The binder, a helical miniprotein of 70 residues, covered a patch of β-strands and adjoining loops on a VOC family protein from Gammaproteobacteria. This surface mixed aliphatic and aromatic side chains with prolines and charged groups.

Target sequence: MAVKLQKAALDAGIVTIDGERAAHFYGEVLGLPLAGEVRLPDIGLIRRYAAGDSTLRVFVPDTRPQRESSRDGMASQTGIRYLTLTISNLDETVAAVTAAGYKVPVAIRDLRPGVRVAQVEDADGNAIELMQQDS

Starting binder sequence: GLSPEELRQLLMNKAVREFARFMRAAKAKGGRAIFDDPEVKRRVAAHMERLSLFLDPQYISLAYNYLKYE

Co-folded model of the target and the binder:
Amino acid sequence: MAVKLQKAALDAGIVTIDGERAAHFYGEVLGLPLAGEVRLPDIGLIRRYAAGDSTLRVFVPDTRPQRESSRDGMASQTGIRYLTLTISNLDETVAAVTAAGYKVPVAIRDLRPGVRVAQVEDADGNAIELMQQDS
Amino acid sequence: GLSPEELRQLLMNKAVREFARFMRAAKAKGGRAIFDDPEVKRRVAAHMERLSLFLDPQYISLAYNYLKYE
């Protein structure tokens, strides 16, 4: 038995204590369109960024979480550890991430002929794989 | 007077604050297990129905889970 998807795309959610740095990274540096913003009084702020048919939701709770995410790299612990964006402007995107002062733990490299990858981090240390498939 | 958008925001904010107050008061009284109680479930459902006038289900789901587990 398999799920019957009503939407052929995953959505993702992150929790952060610094909503403005997350908005800068996802909305400005990566340039993902802001699809919606809802302020829930006494609960927090939710921003939705579009990545094609996928949505990335960024939640800034009013009450600080007990723990912050690990900054020890994506292989340091179990869990959901990275997201992948497949893009056509890898060089420009990595340059923008670097210029904005965010970490690039894995510089652009060839994964295989016609496929290049990099790994960047948002302000919380969340790993974003950037992949370009040149045909 | 208030514009239609300003009125909608006011009503949404009131509904959200009342939901948050209810959830926190209930949890303070009986812990997380209180939300398995049929009467509490009925009242949660009533709050969620009101919230649905303003918010898509994913926002309501996020708010419920956040308040329950904060």

All structures and effects described here came from computation, and none was measured by experiment. At the start, binder helix 1 lay against target residues L40 to I43, while helix 4 crossed the strands bearing target V38, I46, R48 and F59. Each mutant was compared with the reference, the best design up to that point.

## Mutant 1: V16S

Given V16S, the mutant was expected to fall far short of the reference in binding. Binder V16, in helix 1, had rested against target L40, P41 and I43. With serine, the binder could not be placed reliably, which suggested that the starting design depended on this nonpolar contact.

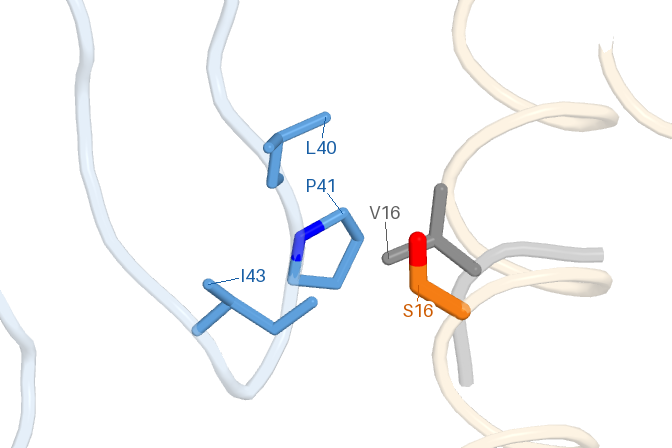
V16S laid onto the earlier pose, with the old side chain gray, the new one orange, and target L40, P41 and I43 blue. Each close-up shows one of several predicted models, with close polar atoms joined by dashes; some don't hold up in repeat predictions, and the text doesn't count them.

## Mutant 2: A63Y

For A63Y, predicted binding was sharply down. Binder A63, in helix 4, had only grazed target L40 and I43, and the tyrosine mutant found no dependable binding mode. There was probably too little room for a ring.

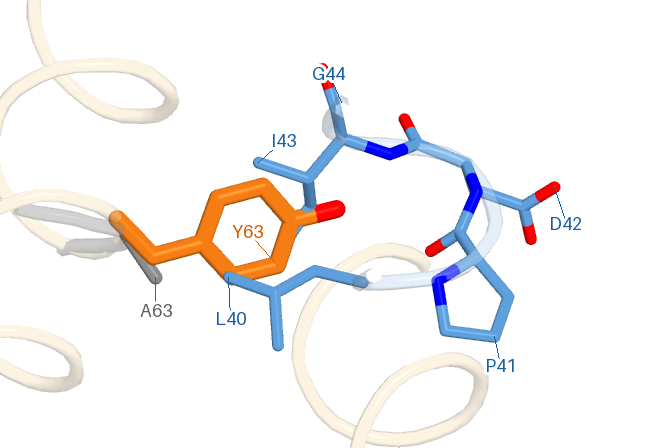
A63Y superimposed on the earlier pose, beside target L40 to G44.

## Mutant 3: Y66W

The Y66W mutant's computed affinity increased. In helix 4, the tyrosine had contacted target I43, F59 and P61 and hydrogen-bonded to the T63 backbone. Tryptophan gave up I43 and that bond but kept F59 and P61 and reached target V15 and P65. Its broader ring apparently covered this nonpolar patch better, and Y66W was carried forward.

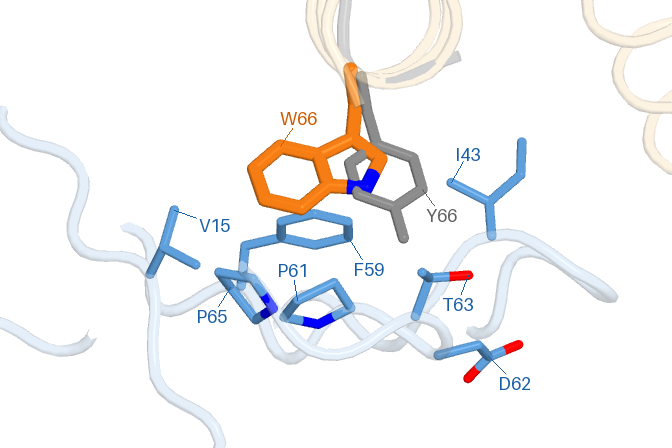
Y66W among target V15, I43, F59, P61, T63 and P65.

## Mutant 4: L67N

L67N was predicted to be a heavy loser for binding. Binder L67, in helix 4, had leaned on target I43, whereas asparagine left the complex without a trustworthy model. A polar amide was presumably a poor partner for isoleucine.

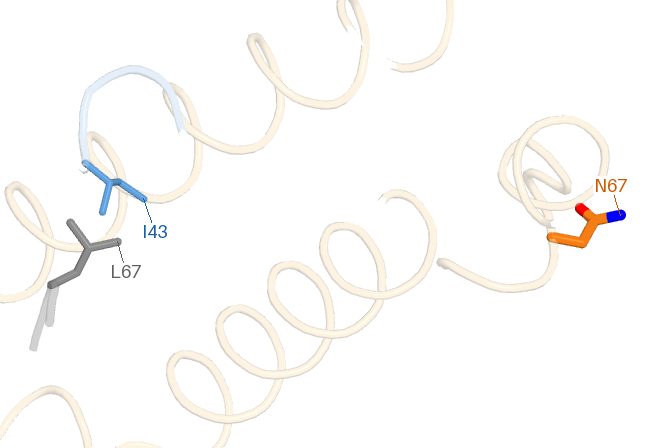
L67N overlaid on the earlier pose, next to target I43.

## Mutant 5: Y59K

With Y59K in the binder, affinity was expected to hold about steady. Binder Y59, in helix 4, had lain against target V38, I46 and R48, hydrogen-bonding to the arginine. Lysine retained V38 and I46 but put a positive charge near R48. A new contact between binder M12 and target V38 may have offset that cost. The reference kept tyrosine.

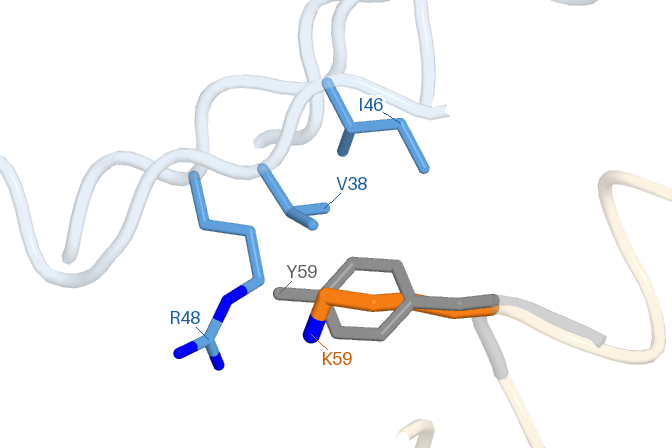
Y59K with target V38, I46 and R48.

## Mutant 6: L67F

Given L67F, binding was expected to fall well below that of the reference. Phenylalanine kept the leucine's contact with target I43 and added D42. Binder R24 gained a salt bridge to D42, and binder W66 reached I43 and the D42 backbone. However, binder V16 lost target L40 and I43, and binder A20 lost I43, suggesting that the larger ring unseated helix 1.

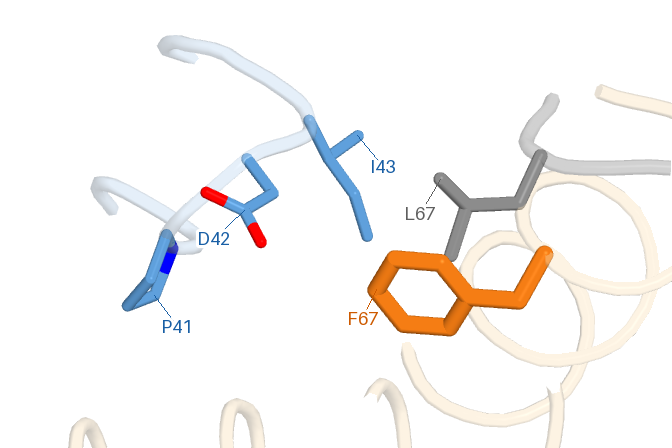
L67F beside target P41, D42 and I43.

## Mutant 7: W66L

The prediction for W66L was a steep drop in binding. Where tryptophan had spanned target V15, F59, P61 and P65, leucine reached only F59, and binder L62 lost its own contact with that residue. Leucine seemed too small for the patch, despite being hydrophobic.

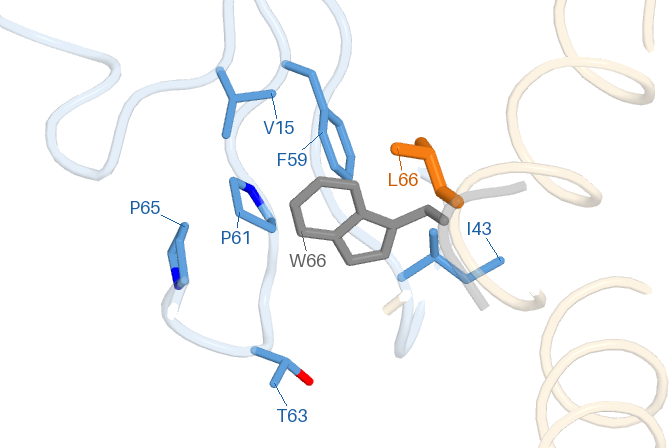
W66L among target V15, F59, P61 and P65.

## Mutant 8: A20I

The A20I mutant's modelled affinity decreased greatly. Isoleucine touched target I43, as alanine had from this helix 1 site. Yet binder V16 parted from target L40 and I43, and binder R24 lost its hydrogen bond to the target D42 backbone. The added bulk probably propped the helix away from the loop.

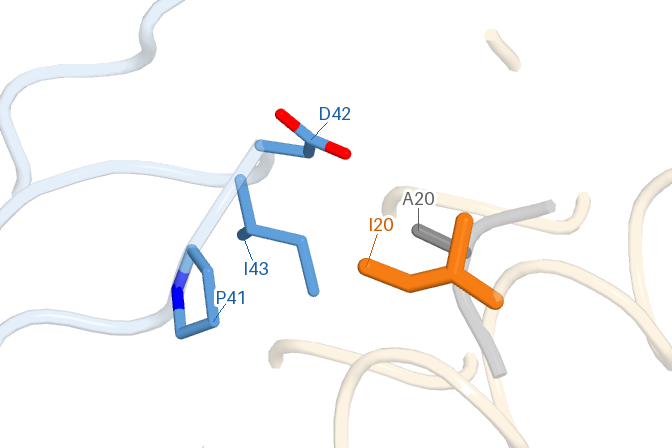
A20I with target P41, D42 and I43.

## Mutant 9: A20Y

A20Y came out as a loser for predicted binding, by a wide margin. The alanine's contact with target I43 gave way to a complex of uncertain geometry. As with isoleucine, the likely cause was crowding.

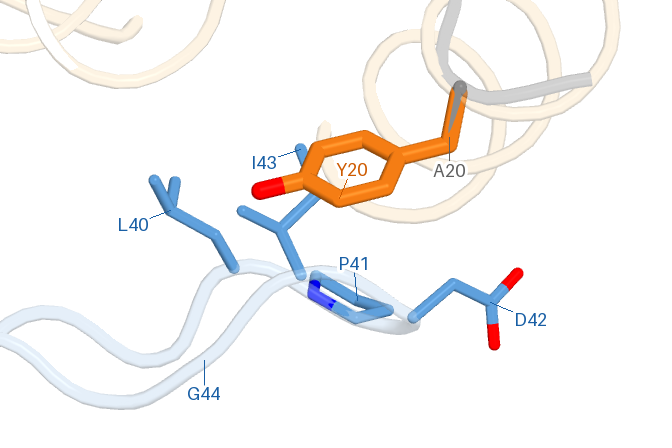
A20Y laid onto the earlier pose, near target L40 to G44.

## Mutant 10: V16F

With V16F, affinity was expected to fall steeply. Phenylalanine met target L40, P41 and I43, just as valine had. Elsewhere, binder A20 lost target I43, and hydrogen bonds disappeared from binder R24 to target D42 and from binder Q58 to target R57. Accommodating the ring appeared to disturb both contacting helices.

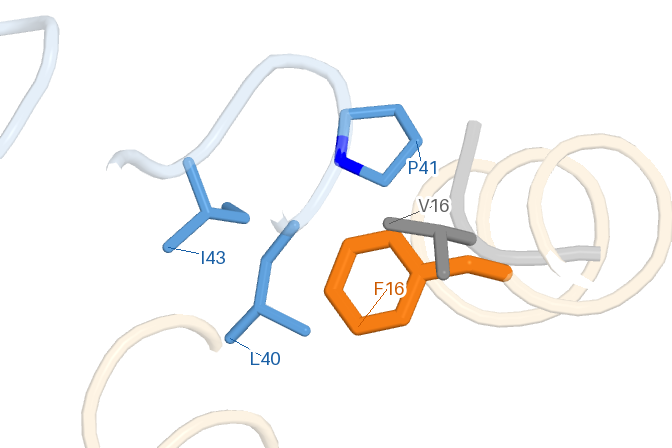
V16F against target L40, P41 and I43.

## Mutant 11: Y59D

Given Y59D, the mutant was expected to surpass the reference in binding. Aspartate gave up the tyrosine's contact with target V38, stayed against I46, and formed salt bridges with target R48 and R57. Binder D56 also paired with R57, binder Q58 hydrogen-bonded to target D11, and binder M12 met V38. A carboxylate probably suited these arginines better than tyrosine or lysine did. Y59D joined Y66W in the reference.

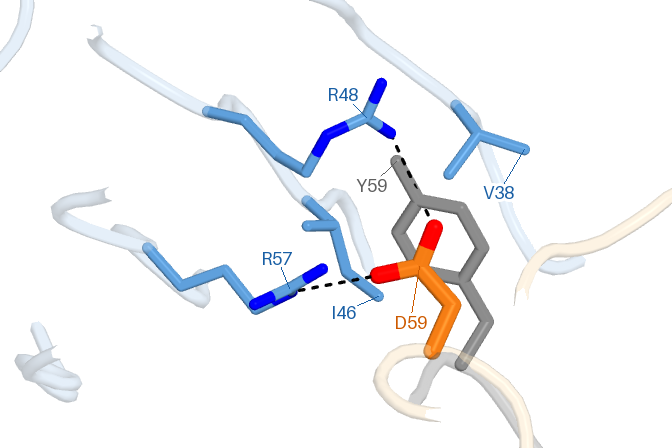
Y59D with target V38, I46, R48 and R57.

## Mutant 12: A63E

For A63E, computed binding was far down. Glutamate pressed against target L40 and I43, which alanine had merely brushed, and binder L55 gained target V38. The extra contact probably could not repay the cost of fitting a larger, charged group against nonpolar side chains.

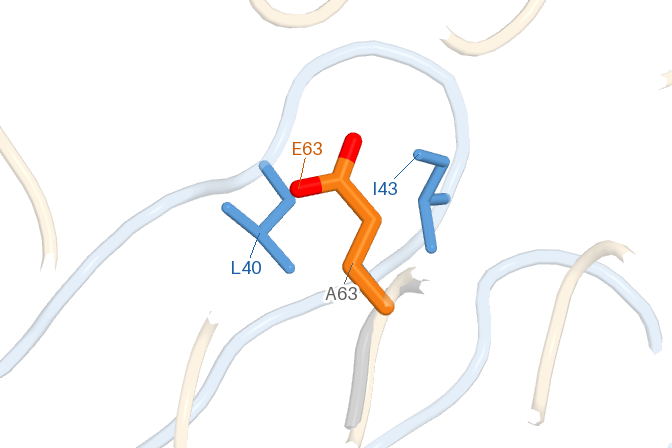
A63E beside target L40 and I43.

## Mutant 13: L55T

The L55T mutant's predicted affinity decreased. Binder L55, in the loop before helix 4, had nestled against target L40, while threonine only skimmed target V38 and R48. The shorter, more polar side chain seemed unable to replace that hydrophobic contact.

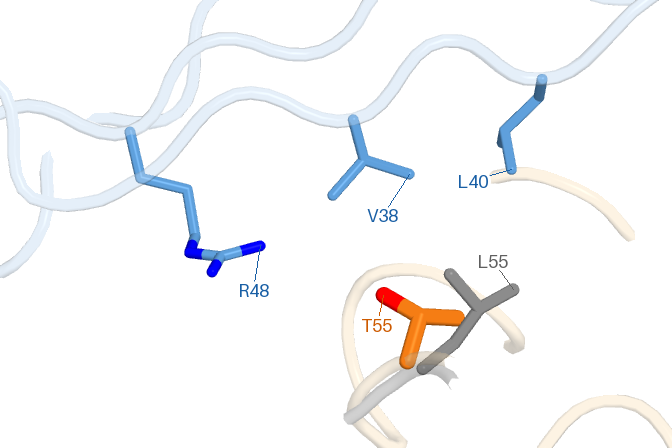
L55T with target V38, L40 and R48.

## Mutant 14: L62A

L62A counted as a loser for modelled binding. From helix 4, leucine had covered target I46 and F59, whereas alanine made only glancing contact with I46 and R57. Target R57 also lost its salt bridge with binder D56 and its packing with binder Q58, so the leucine may have steadied its polar neighbours as well.

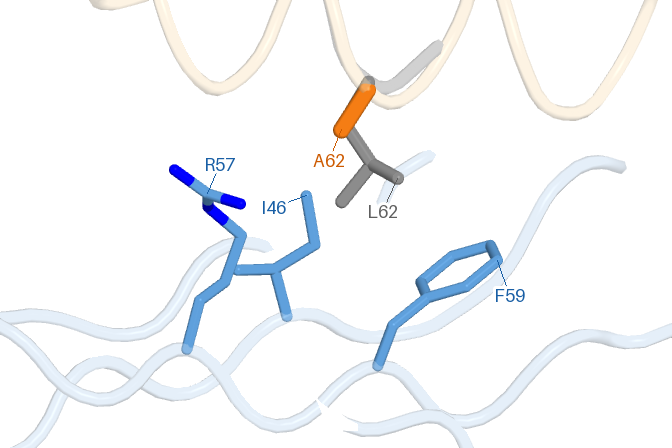
L62A among target I46, R57 and F59.

## Mutant 15: V16S

With V16S added to a binder now carrying Y59D/Y66W, affinity was predicted to rise. Valine had contacted target L40, P41 and I43. Serine kept L40 and hydrogen-bonded to the P41 backbone, while binder A20, L55 and A63 gained contacts with target D42, V38 and I43, respectively.

The same substitution had fared very badly in the starting design. Firmer anchoring through helix 4 may now have allowed helix 1 to trade nonpolar contact for a hydrogen bond. V16S was carried forward.

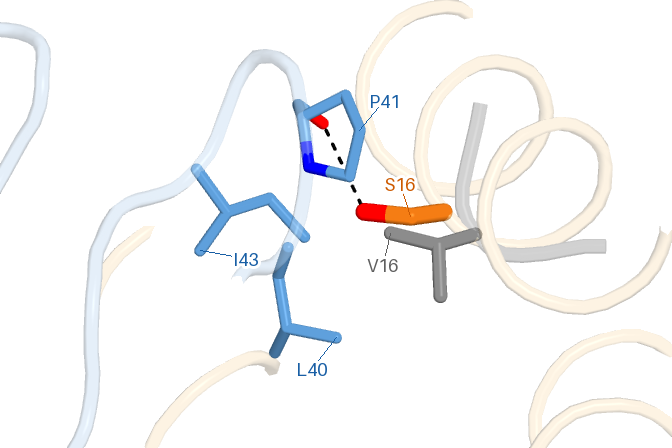
V16S with target L40, P41 and I43.

## Mutant 16: D59Q

Given D59Q, the mutant was expected to bind far more weakly than the reference. In that reference, binder D59 touched target I46 and formed a salt bridge with R57. Neutral glutamine yielded no reliable arrangement of the two chains, which pointed to a role for the negative charge.

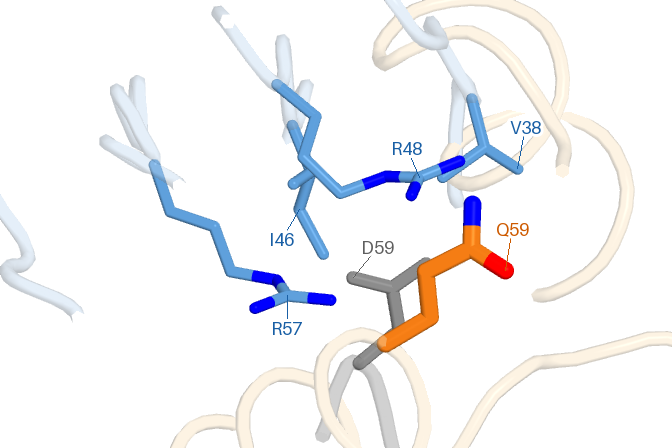
D59Q superimposed on the earlier pose, with target V38, I46, R48 and R57.

## Mutant 17: D59Y

For the reversion D59Y, predicted binding was sharply down. Tyrosine could not reproduce the aspartate's salt bridge to target R57, and the binder's placement became uncertain. Binder Y59 had been tolerated alongside V16, so this result and the first mutant together suggested that S16 relied on D59.

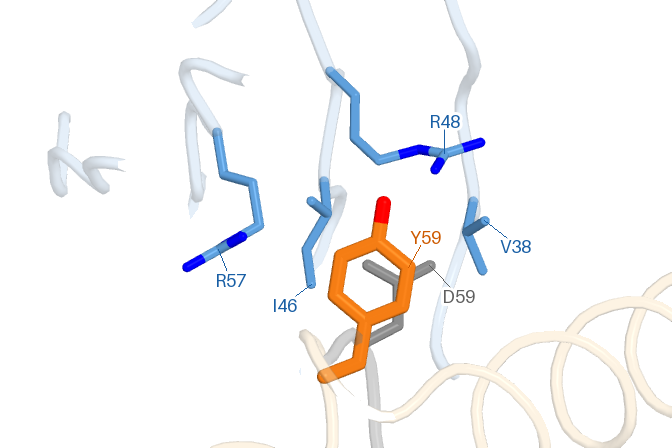
D59Y near target V38, I46, R48 and R57.

## Mutant 18: R17Y

The R17Y mutant's computed affinity decreased greatly. Binder R17, in helix 1, had lain against target P41. Tyrosine made no lasting contact with the target, and binder A20 lost target D42. The flexible arginine chain may have followed the proline's surface in a way a rigid ring could not.

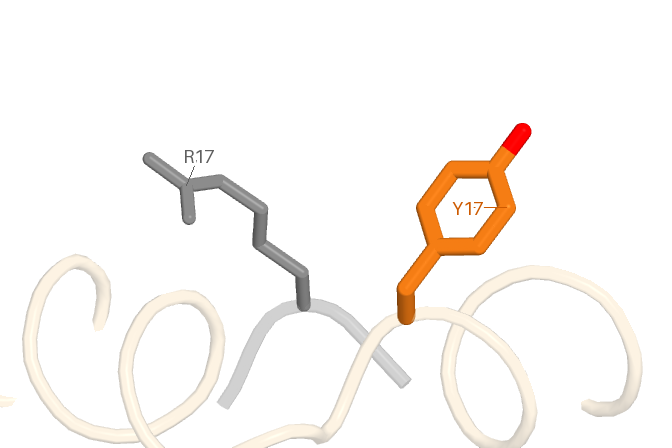
R17Y with the old binder laid onto the new pose and no target residue close enough to be drawn.

## The resulting design

The best design was V16S/Y59D/Y66W, which was predicted to bind far better than the starting binder.

Final binder sequence: GLSPEELRQLLMNKASREFARFMRAAKAKGGRAIFDDPEVKRRVAAHMERLSLFLDPQDISLAYNWLKYE

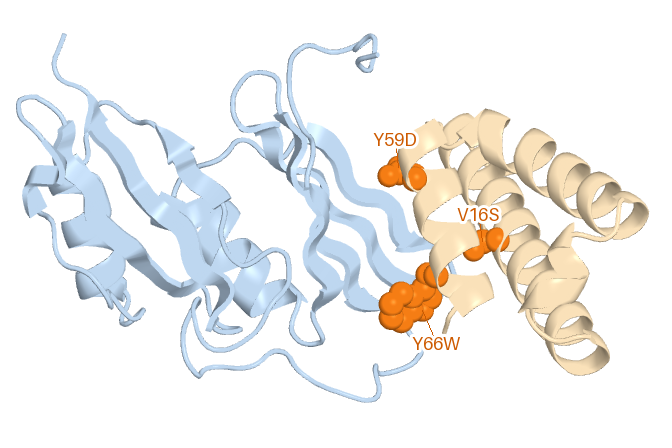
The whole final complex, with the target pale blue, the binder pale orange, and the V16S/Y59D/Y66W side chains as orange spheres.

On binder helix 4, the predictions favored tryptophan at position 66, spread over target V15, F59, P61 and P65, and aspartate at position 59, near target R48 and R57. They also favored keeping leucine at binder positions 55, 62 and 67, against target L40, I46 and I43, respectively. Smaller or more polar replacements for these leucines lowered predicted binding, as did phenylalanine at 67.

Around target L40 to I43, the predictions favored compact side chains: alanine at binder positions 20 and 63, and serine at 16, although serine helped only with D59 and W66 in place. Arginine was preferred to tyrosine at binder position 17, beside target P41. The main thing to avoid was added bulk against this stretch of the target, which reduced predicted binding even when the new side chain kept or extended its own contacts.